# A nanobody interface on the helices of 6-phosphogluconolactonase

The starting design was a 125-residue nanobody that sat against a largely helical surface of 6-phosphogluconolactonase from Bacteroidaceae, mainly through its CDR3 loop. All structures were computed, and each effect reflects a model's rating of the predicted interface rather than a measurement.

Target sequence: MRLEVFPSSIEASRELILRLVEIIKEEPGKVFNIAVSGGNTPALMFDLWANEYMDITPWNRMHIYWVDERCVPPADSDSNYGMMRNLLLGLAPIPYENVFRIRGEAKPLKEAVRYSELVKKQVPFKQGWPEFDIILLGAGDDGHTSSIFPGQEDLLTSNDIYVLSTHPRNGQKRIAMTGYPILNARHVIFLITGKSKADVVEEICNSGDTGPAAYIAHHAQNVELFMDKGAALYIDDLNKKDLN

Starting nanobody sequence: QVQLVESGGGLVQAGGSLRLSCAASGFTVSNYQMAWFRRAPGKEREFVAAISKGDGTTYYADSVKGRFTISRDHAKNTVSLQMNSLRPEDTAVYYCAAVGFNLDEPDDEDMYPYWGQGTRVTVSA

Backbone model:
């Protein structure tokens, strides 16, 4: 696990964009299968990407998928697809056929099956699971990631690629990528910002599997954490780049 | 490219009024959350007011609530801060800031990537 701590959420977001572009450009001609998350932290990154990094990004080599989606229409303010569409993808010269949204407006169980079958068809398999090139994750204050919440750890070892999950506090239905596809990714990159995340970052940086985000961070093959100083408040400065 | 330019600062007597303006280019102000922050001499920058993207919900720091009004003008592509009942402690450089989505905490200055260079307001006793 490699740790990158930046002065602000803005700098962490800019450096993550540059890191993604670097990864894609290191393999000329390759199409990258990239799964993204939603929330306020990625929203800042998408806004910055659209305004500052449009011209250096190899859009035609990027196939966009989602790690999770709220079971709401794309126009809803809770839609992960809708947010990324409005901030970035609607402005970018990315071919429309390269964007593979989860249909939040569809019936949840039917869509989890449909999207799992779409990924099976389009993303190359390694060792029985789809191998995404890049998976972008956040972490909740409670330790959740990919809408896999504490108390729902059986989803980390599900035999399905995508499942229905339920937010434990508000009951919102979500469609979520399970643990094995995430562990199988070539790059797993967390973007975690804000002081409210300091406890979960400390959890991730400890050796225990105390929640879904910590479990993914400890068991995935190639993990990078992009953070601001607020999120890194409780971790040892000497260990920030040495935890891999 | 996003740019913000503040204007309307100056010297005003306590109890007076002043209107600041922030001209935006590279985006439409109603598509951004717009905010005003200020830095008084020897102090850290502090939140003053914000107006949300889209529906225009407004937010104010307690120290200015009831005295300051944030608004936007689509025709001019500007956001304004009307400052009434000014006090010497309102003396500061005032900055306009912008972000492309609505923040859960509109007063979190670390979430605003775009800033103007500021306009000075001096309130004399």
């Amino acid at each position: 696990m490699r740790l990158e701590v930046f002065p602000s959420s803005i700098e962490a977001s800019r450096e993550l964009i540059l890191r993604l572009v670097e990864i894609i450009k290191e393999e000329p001609g390759k199409v990258f299968n990239i799964a993204v998350s939603g929330g306020n932290t990625p929203a800042l990154m998408f806004d910055l990407w659209a305004n500052e990094y449009m011209d250096i990004t190899p859009w035609n080599r990027m196939h966009i998928y989602w790690v999770d989606e709220r079971c709401v229409p794309p126009a809803d303010s809770d839609s992960n697809y809708g947010m990324m569409r409005n901030l970035l993808l609607g402005l970018a010269p990315i071919p429309y056929e390269n964007v593979f949204r989860i249909r939040g407006e569809a019936k949840p169980l039917k869509e989890a099956v449909r999207y799992s079958e779409l990924v099976k068809k389009q993303v190359p398999f390694k060792q029985g699971w789809p191998e995404f090139d890049i998976i972008l994750l956040g972490a909740g204050d409670d330790g959740h990631t990919s809408s896999i919440f504490p108390g729902q750890e059986d989803l980390l070892t599900s035999n399905d690629i995508y499942v229905l999950s339920t937010h434990p506090r508000n009951g919102q239905k979500r469609i979520a990528m399970t643990g094995y596809p995430i562990l199988n990714a070539r790059h797993v990159i967390f973007l975690i910002t804000g002081k409210s995340k300091a406890d979960v970052v400390e959890e991730i940086c400890n050796s225990g599997d105390t929640g879904p985000a910590a479990y993914i961070a400890h068991h995935a093959q190639n993990v990078e954490l992009f953070m601001d100083k607020g999120a890194a408040l409780y971790i040892d400065d000497l260990n920030k780049k040495d935890l891999n | 490219q996003v740019q913000l330019v503040e204007s309307g600062g100056g010297l005003v007597q306590a109890g007076g009024s002043l209107r600041l303006s922030c001209a935006a280019s590279g985006f439409t102000v109603s598509n951004y959350q717009m905010a005003w922050f200020r830095r008084a001499p020897g102090k850290e920058r502090e939140f003053v007011a914000a107006i949300s993207k889209g529906d225009g919900t407004t937010y104010y720091a307690d120290s200015v609530k009831g005295r300051f009004t944030i608004s936007r003008d689509h025709a001019k592509n500007t956001v304004s801060l009307q400052m009434n009942s000014l006090r010497p402690e309102d003396t500061a450089v005032y900055y306009c800031a912008a972000v492309g989505f609505n923040l859960d905490e509109p007063d979190d200055e670390d979430m605003y990537p775009y800033w103007g260079q500021g306009t000075r307001v001096t309130v004399s006793a």

Numbering is sequential along each chain and follows no antibody scheme. In CDR3, F101 lay against target N40, A43, L44 and L87, M111 against target L44, and P113 against target I10, L44 and L48. Hydrogen bonds accompanied this largely nonpolar packing: binder D104 bonded to target N40, binder Y114 to target N51 and E52, and the backbones of binder G100 and D110 to target D47 and S9, respectively. From CDR1, Y32 bonded to target D47 and N51. Each mutant was made from, and compared with, the best design up to that point, termed the baseline.

## CDR3 and the nonpolar surface around target L44

N102H was predicted to be deleterious. Both asparagine and histidine only grazed target N40, but in the mutant the nearby binder residue D104 lost its hydrogen bond to N40. The bulkier ring may have disturbed the loop, although such marginal contacts left the cause uncertain.

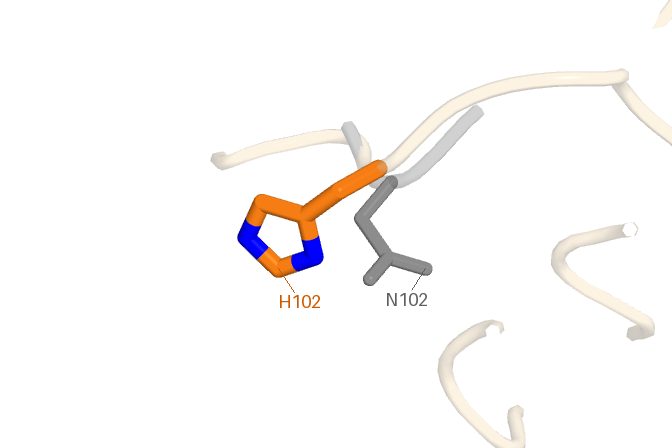
N102H is shown with the old side chain in gray and the new in orange; target residues, blue in other close-ups, are too distant to be drawn. Dashes in these pictures mark polar contacts in a single prediction; the description keeps to bonds found in a majority of the models.

The predicted effect of F101M was also negative. Methionine kept the contacts with target N40, A43 and L44 but did not reach L87, and the backbone of binder D110 lost its bond to target S9. A flexible, unbranched chain may have suited this surface less well than the rigid ring.

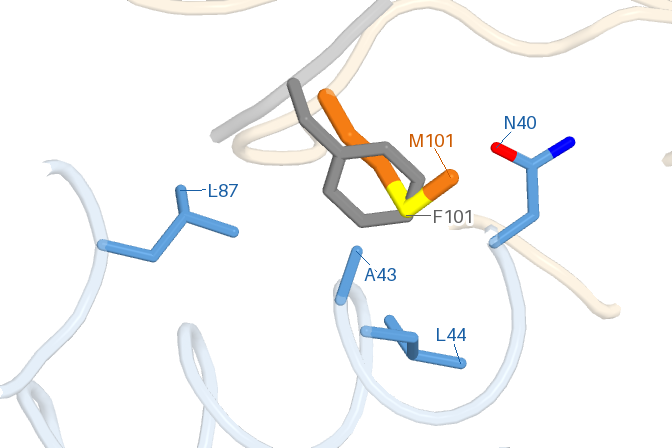
F101M is shown with target N40, A43, L44 and L87.

P113R made the nanobody far less likely to bind, by the model. Proline had rested on target I10, L44 and L48, whereas the arginine mutant could not be placed reliably. A long, charged side chain was probably a poor match for this aliphatic patch, and the mutation also removed proline's restraint on the backbone.

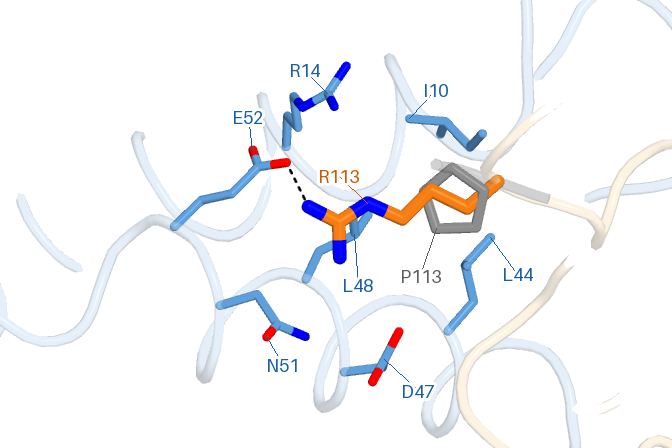
P113R appears among target residues including I10, R14, L44 and L48.

Y112R was predicted to be strongly harmful. The tyrosine had made only glancing contact with target I10, and the mutant had no dependable pose, so direct contacts did not explain the size of the effect. The aromatic ring may instead have supported the shape of CDR3.

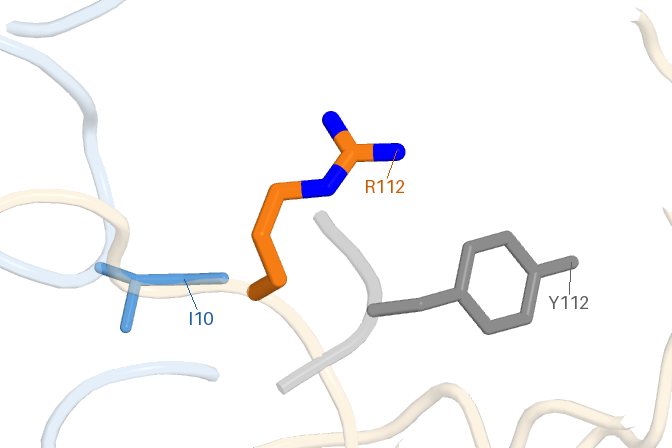
Y112R is laid onto the earlier design's pose, beside target I10.

F101I was predicted to be beneficial and became the baseline. Isoleucine packed against target A43 and L44, giving up the ring's contacts with N40 and L87. Elsewhere, binder Y32 gained packing against target D47, and binder Y114 against target E52. The hydrogen bonds from binder D104 and D110 disappeared, as did the packing of binder M111 on target L44.

A compact, branched side chain may have let the loop settle more favorably against the helix. Because this mutant improved while losing the same contacts as N102H and F101M, those losses alone were unlikely to explain either earlier result.

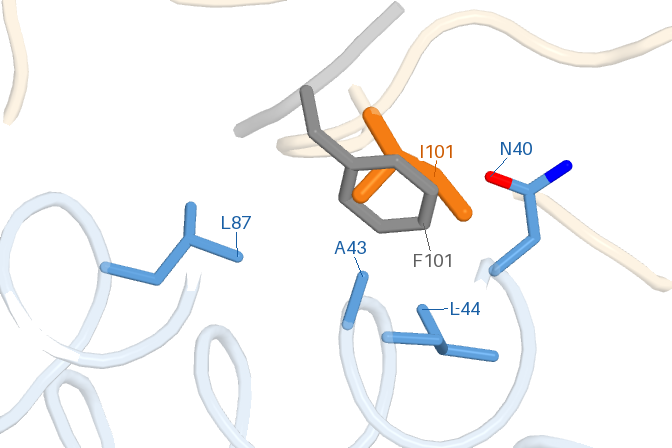
F101I is shown with target N40, A43, L44 and L87.

## The C-terminal stretch of CDR3

On the F101I baseline, Y114D had a large negative predicted effect. Tyrosine had both packed against and hydrogen-bonded to target N51 and E52; with aspartate, the model found no convincing arrangement of the complex. The short carboxylate probably lacked the necessary reach and may have been repelled by target D47 and E52.

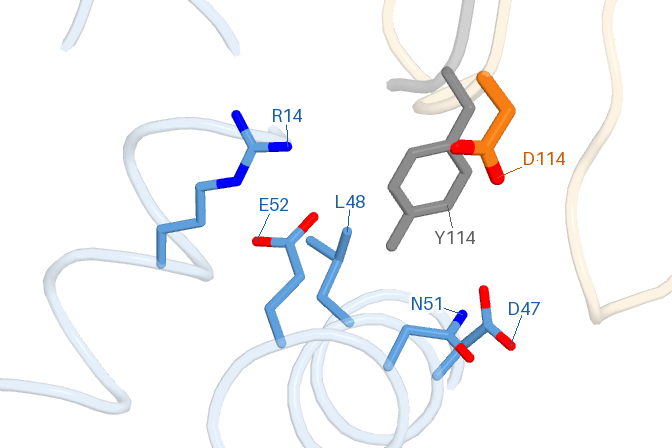
Y114D appears with target R14, D47, L48, N51 and E52.

Y112W was predicted to be helpful and was carried forward with F101I. Like tyrosine, tryptophan only brushed target I10. Binder M111 now packed against target S9, while binder Y32 lost its packing on target D47. Together with the arginine result, this suggested that a large aromatic residue helped indirectly, perhaps by bracing the loop.

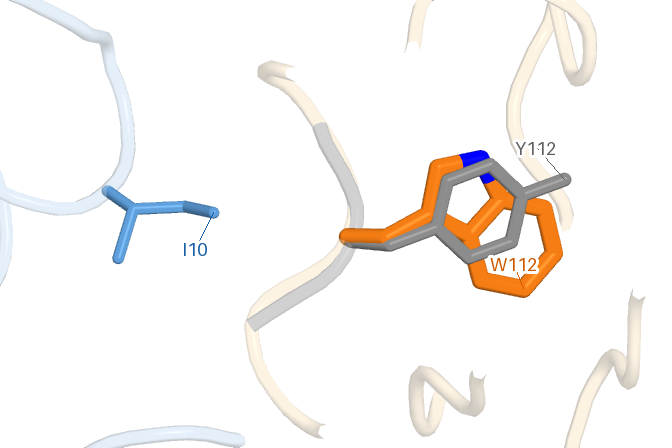
Y112W is shown beside target I10.

D110N was predicted to be neutral and was not retained. Both side chains stayed at the fringe of the interface, in slight contact with target S8 and I10. Since asparagine has nearly the shape of aspartate without its charge, that charge appeared to matter little here.

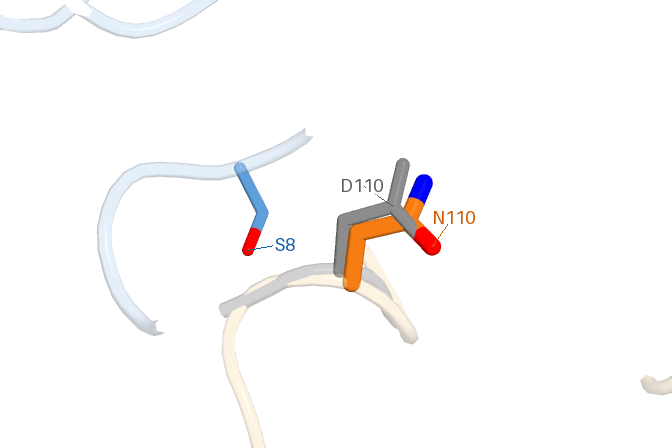
D110N is shown beside target S8.

## CDR1 and CDR3 along the helix bearing target D47

With V29H, the design was more likely to bind, by the model, and the mutation joined F101I/Y112W in the baseline. Valine had made no consistent contact with the target, whereas histidine hydrogen-bonded to target D47 and packed against L91. Its neighbor in CDR1, T28, gained packing on target A50, a hydrogen bond to the A50 backbone, and another from its own backbone to target N51. In exchange, binder Y32 lost its bonds to target D47 and N51, and binder Y114 its bond to N51.

The imidazole ring offers both a hydrogen-bond donor and a flat face, which plausibly suited a site between a carboxylate and a leucine. The benefit may also have come from the wider engagement of CDR1.

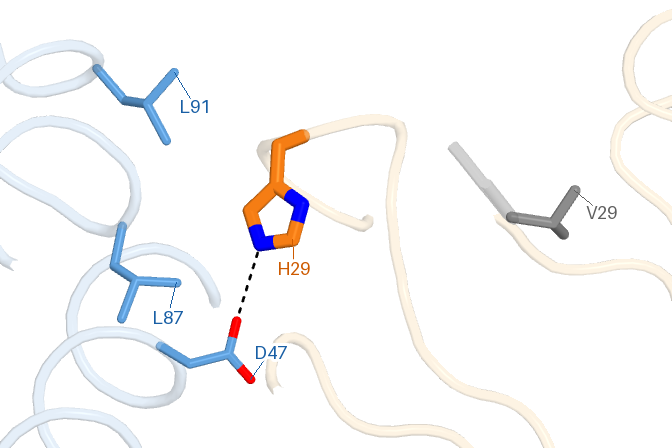
V29H is shown with target D47, L87 and L91, with the old binder laid onto the new pose.

I101Q was predicted to be severely deleterious. In the current baseline, this CDR3 isoleucine touched target L87 as well as A43 and L44, but glutamine left the complex without a trustworthy pose. Burying an amide against these nonpolar side chains would probably cost hydrogen bonds to water without replacing them.

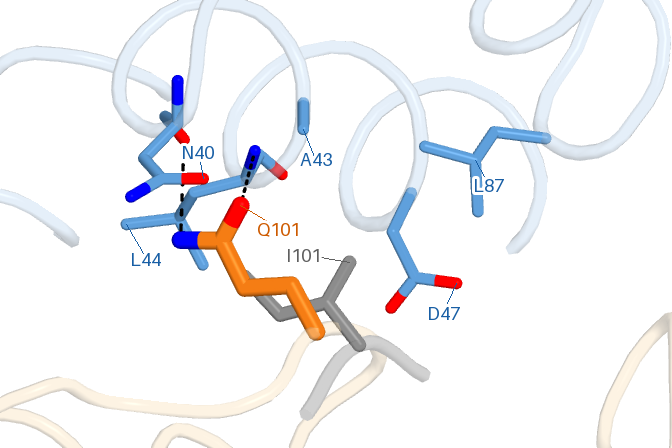
I101Q appears with target N40, A43, L44, D47 and L87.

M111Q was predicted to be harmless but offered no advantage, so methionine stayed. By this stage, methionine only skimmed target S9, I10 and L44, and glutamine skimmed I10 alone. Binder Y114 gained packing on target L48 and recovered its bond to N51, while binder T28 lost its bond to the target A50 backbone and its contact with L91. These changes may have offset one another around an otherwise peripheral position.

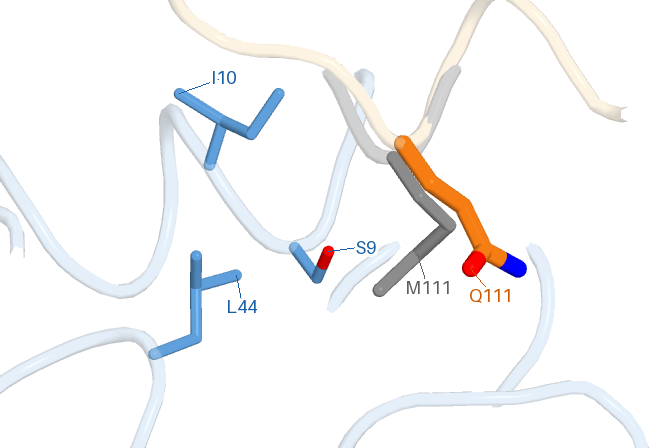
M111Q is shown with target S9, I10 and L44.

## Contacts around target L48, A50, N51 and E52

The predicted effect of T28S was negligible, and the baseline was unchanged. Serine preserved the hydrogen bonds to target A50 and N51 and the packing on A50. Lacking threonine's methyl group, it no longer touched target L91, while binder Y114 regained its bond to target N51. The methyl therefore seemed dispensable.

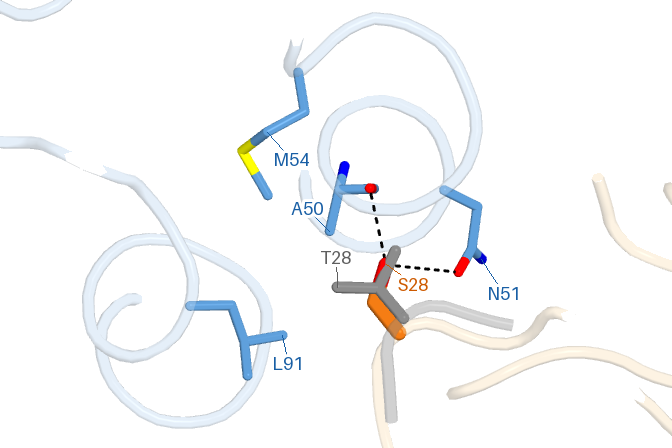
T28S appears with target A50, N51, M54 and L91.

Y114N left the nanobody much less likely to bind, according to the model. The baseline tyrosine lay against target E52 and hydrogen-bonded to it, whereas the mutant's placement was uncertain. Asparagine is uncharged, so repulsion could not account for both this result and that of Y114D. Loss of the ring's reach and packing surface was the simpler shared explanation.

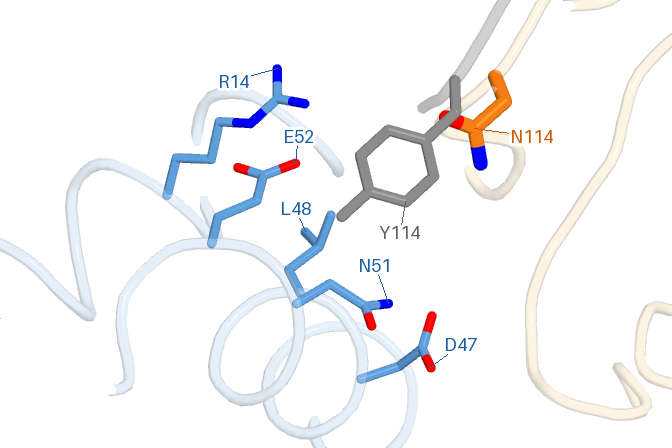
Y114N is shown with target R14, D47, L48, N51 and E52.

P113Y was predicted to be highly deleterious. Proline had been nestled against target I10 and L48, and no reliable pose emerged with tyrosine. An aromatic replacement thus fared poorly, as a charged one had, suggesting that the site needed proline's small size, its backbone constraint, or both.

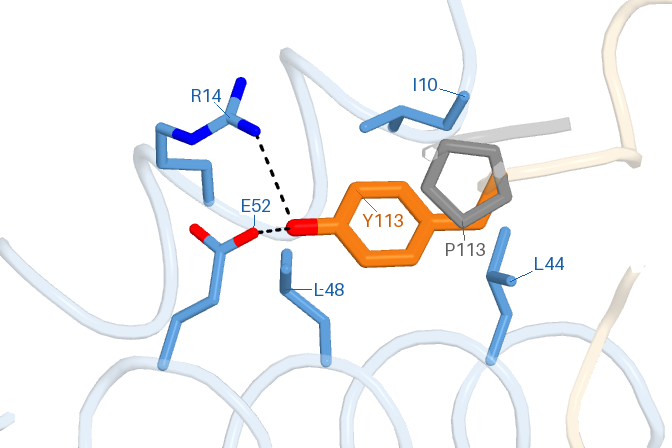
P113Y appears with target I10, R14, L44, L48 and E52.

For Y114H, the predicted effect was strongly negative. The pose shifted, and histidine exchanged tyrosine's contacts with target E52 for a hydrogen bond to D47 and packing on D47 and N51. The backbone of binder V2 bonded to target N51, binder N31 met target N86, and binder Y32 bonded to target D47. However, binder T28 lost its hold on target A50 and its backbone bond to N51. The smaller ring apparently could not span the distance to E52, and the new contacts did not compensate.

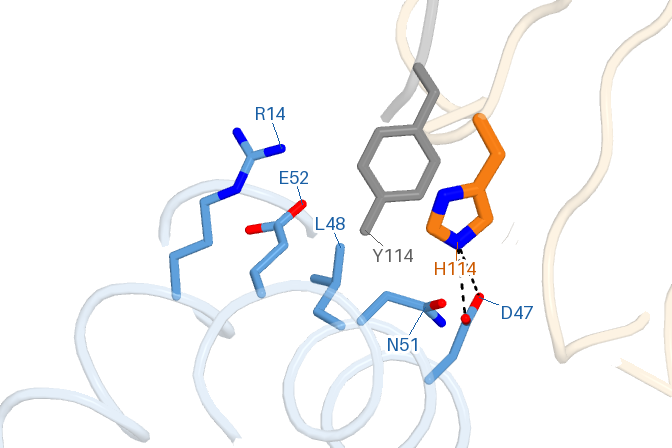
Y114H is shown with target R14, D47, L48, N51 and E52.

T28R was predicted to be neutral and was not adopted. Arginine kept the contacts with target A50 and the backbone bond to N51, and added packing on target M54 and a salt bridge with D55. It gave up threonine's other bond to N51 and its contact with target L91. A salt bridge at an interface edge competes with water, which may explain why the exchange brought no net gain.

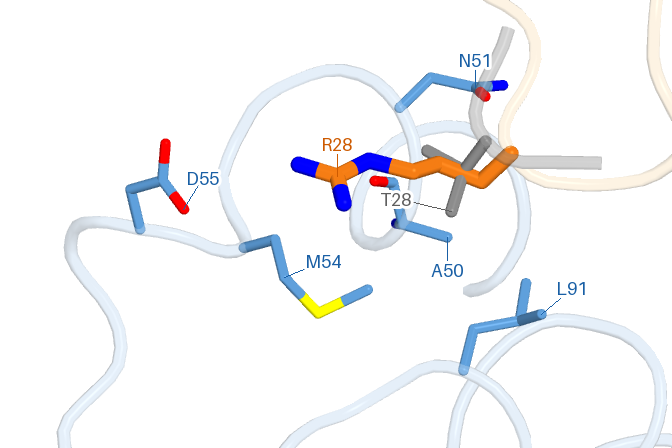
T28R appears with target A50, N51, M54, D55 and L91.

## The interface as a whole

The best design was V29H/F101I/Y112W. By the model, it was far more likely to bind than the starting nanobody, and its interface was predicted with confidence.

Final nanobody sequence: QVQLVESGGGLVQAGGSLRLSCAASGFTHSNYQMAWFRRAPGKEREFVAAISKGDGTTYYADSVKGRFTISRDHAKNTVSLQMNSLRPEDTAVYYCAAVGINLDEPDDEDMWPYWGQGTRVTVSA

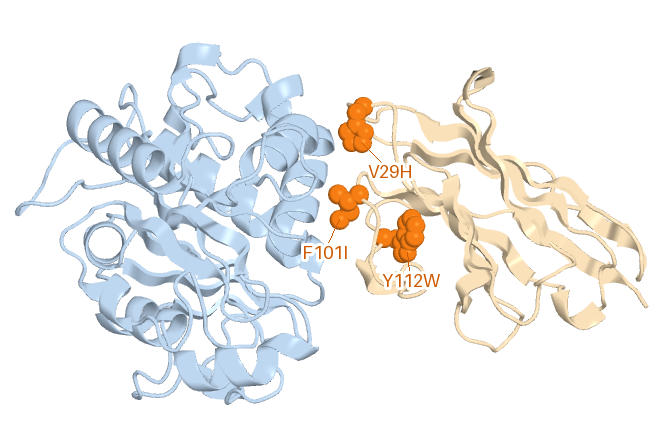
The whole final complex is shown with the target in pale blue, the binder in pale orange and the side chains that differ from the start as orange spheres.

The predictions favored a binder that covered the target's aliphatic surface with compact, nonpolar side chains: a branched I101 on target A43, L44 and L87, and P113 on target I10 and L48. Beside the acidic residues, they favored rings that could both pack and donate a hydrogen bond, with Y114 reaching target E52 and H29 spanning target D47 and L91. Binder position 112 preferred a large aromatic residue despite little direct contact. Further support came from binder T28 at target A50, N51 and L91, framework V2 at target N51, the binder G100 backbone at target D47, and binder D104 at target N40.

Binder positions 28, 110 and 111 tolerated the substitutions tried. The predictions disfavored flexible or polar side chains at 101, histidine at 102, arginine at 112, bulky replacements for P113, and shorter polar replacements for Y114.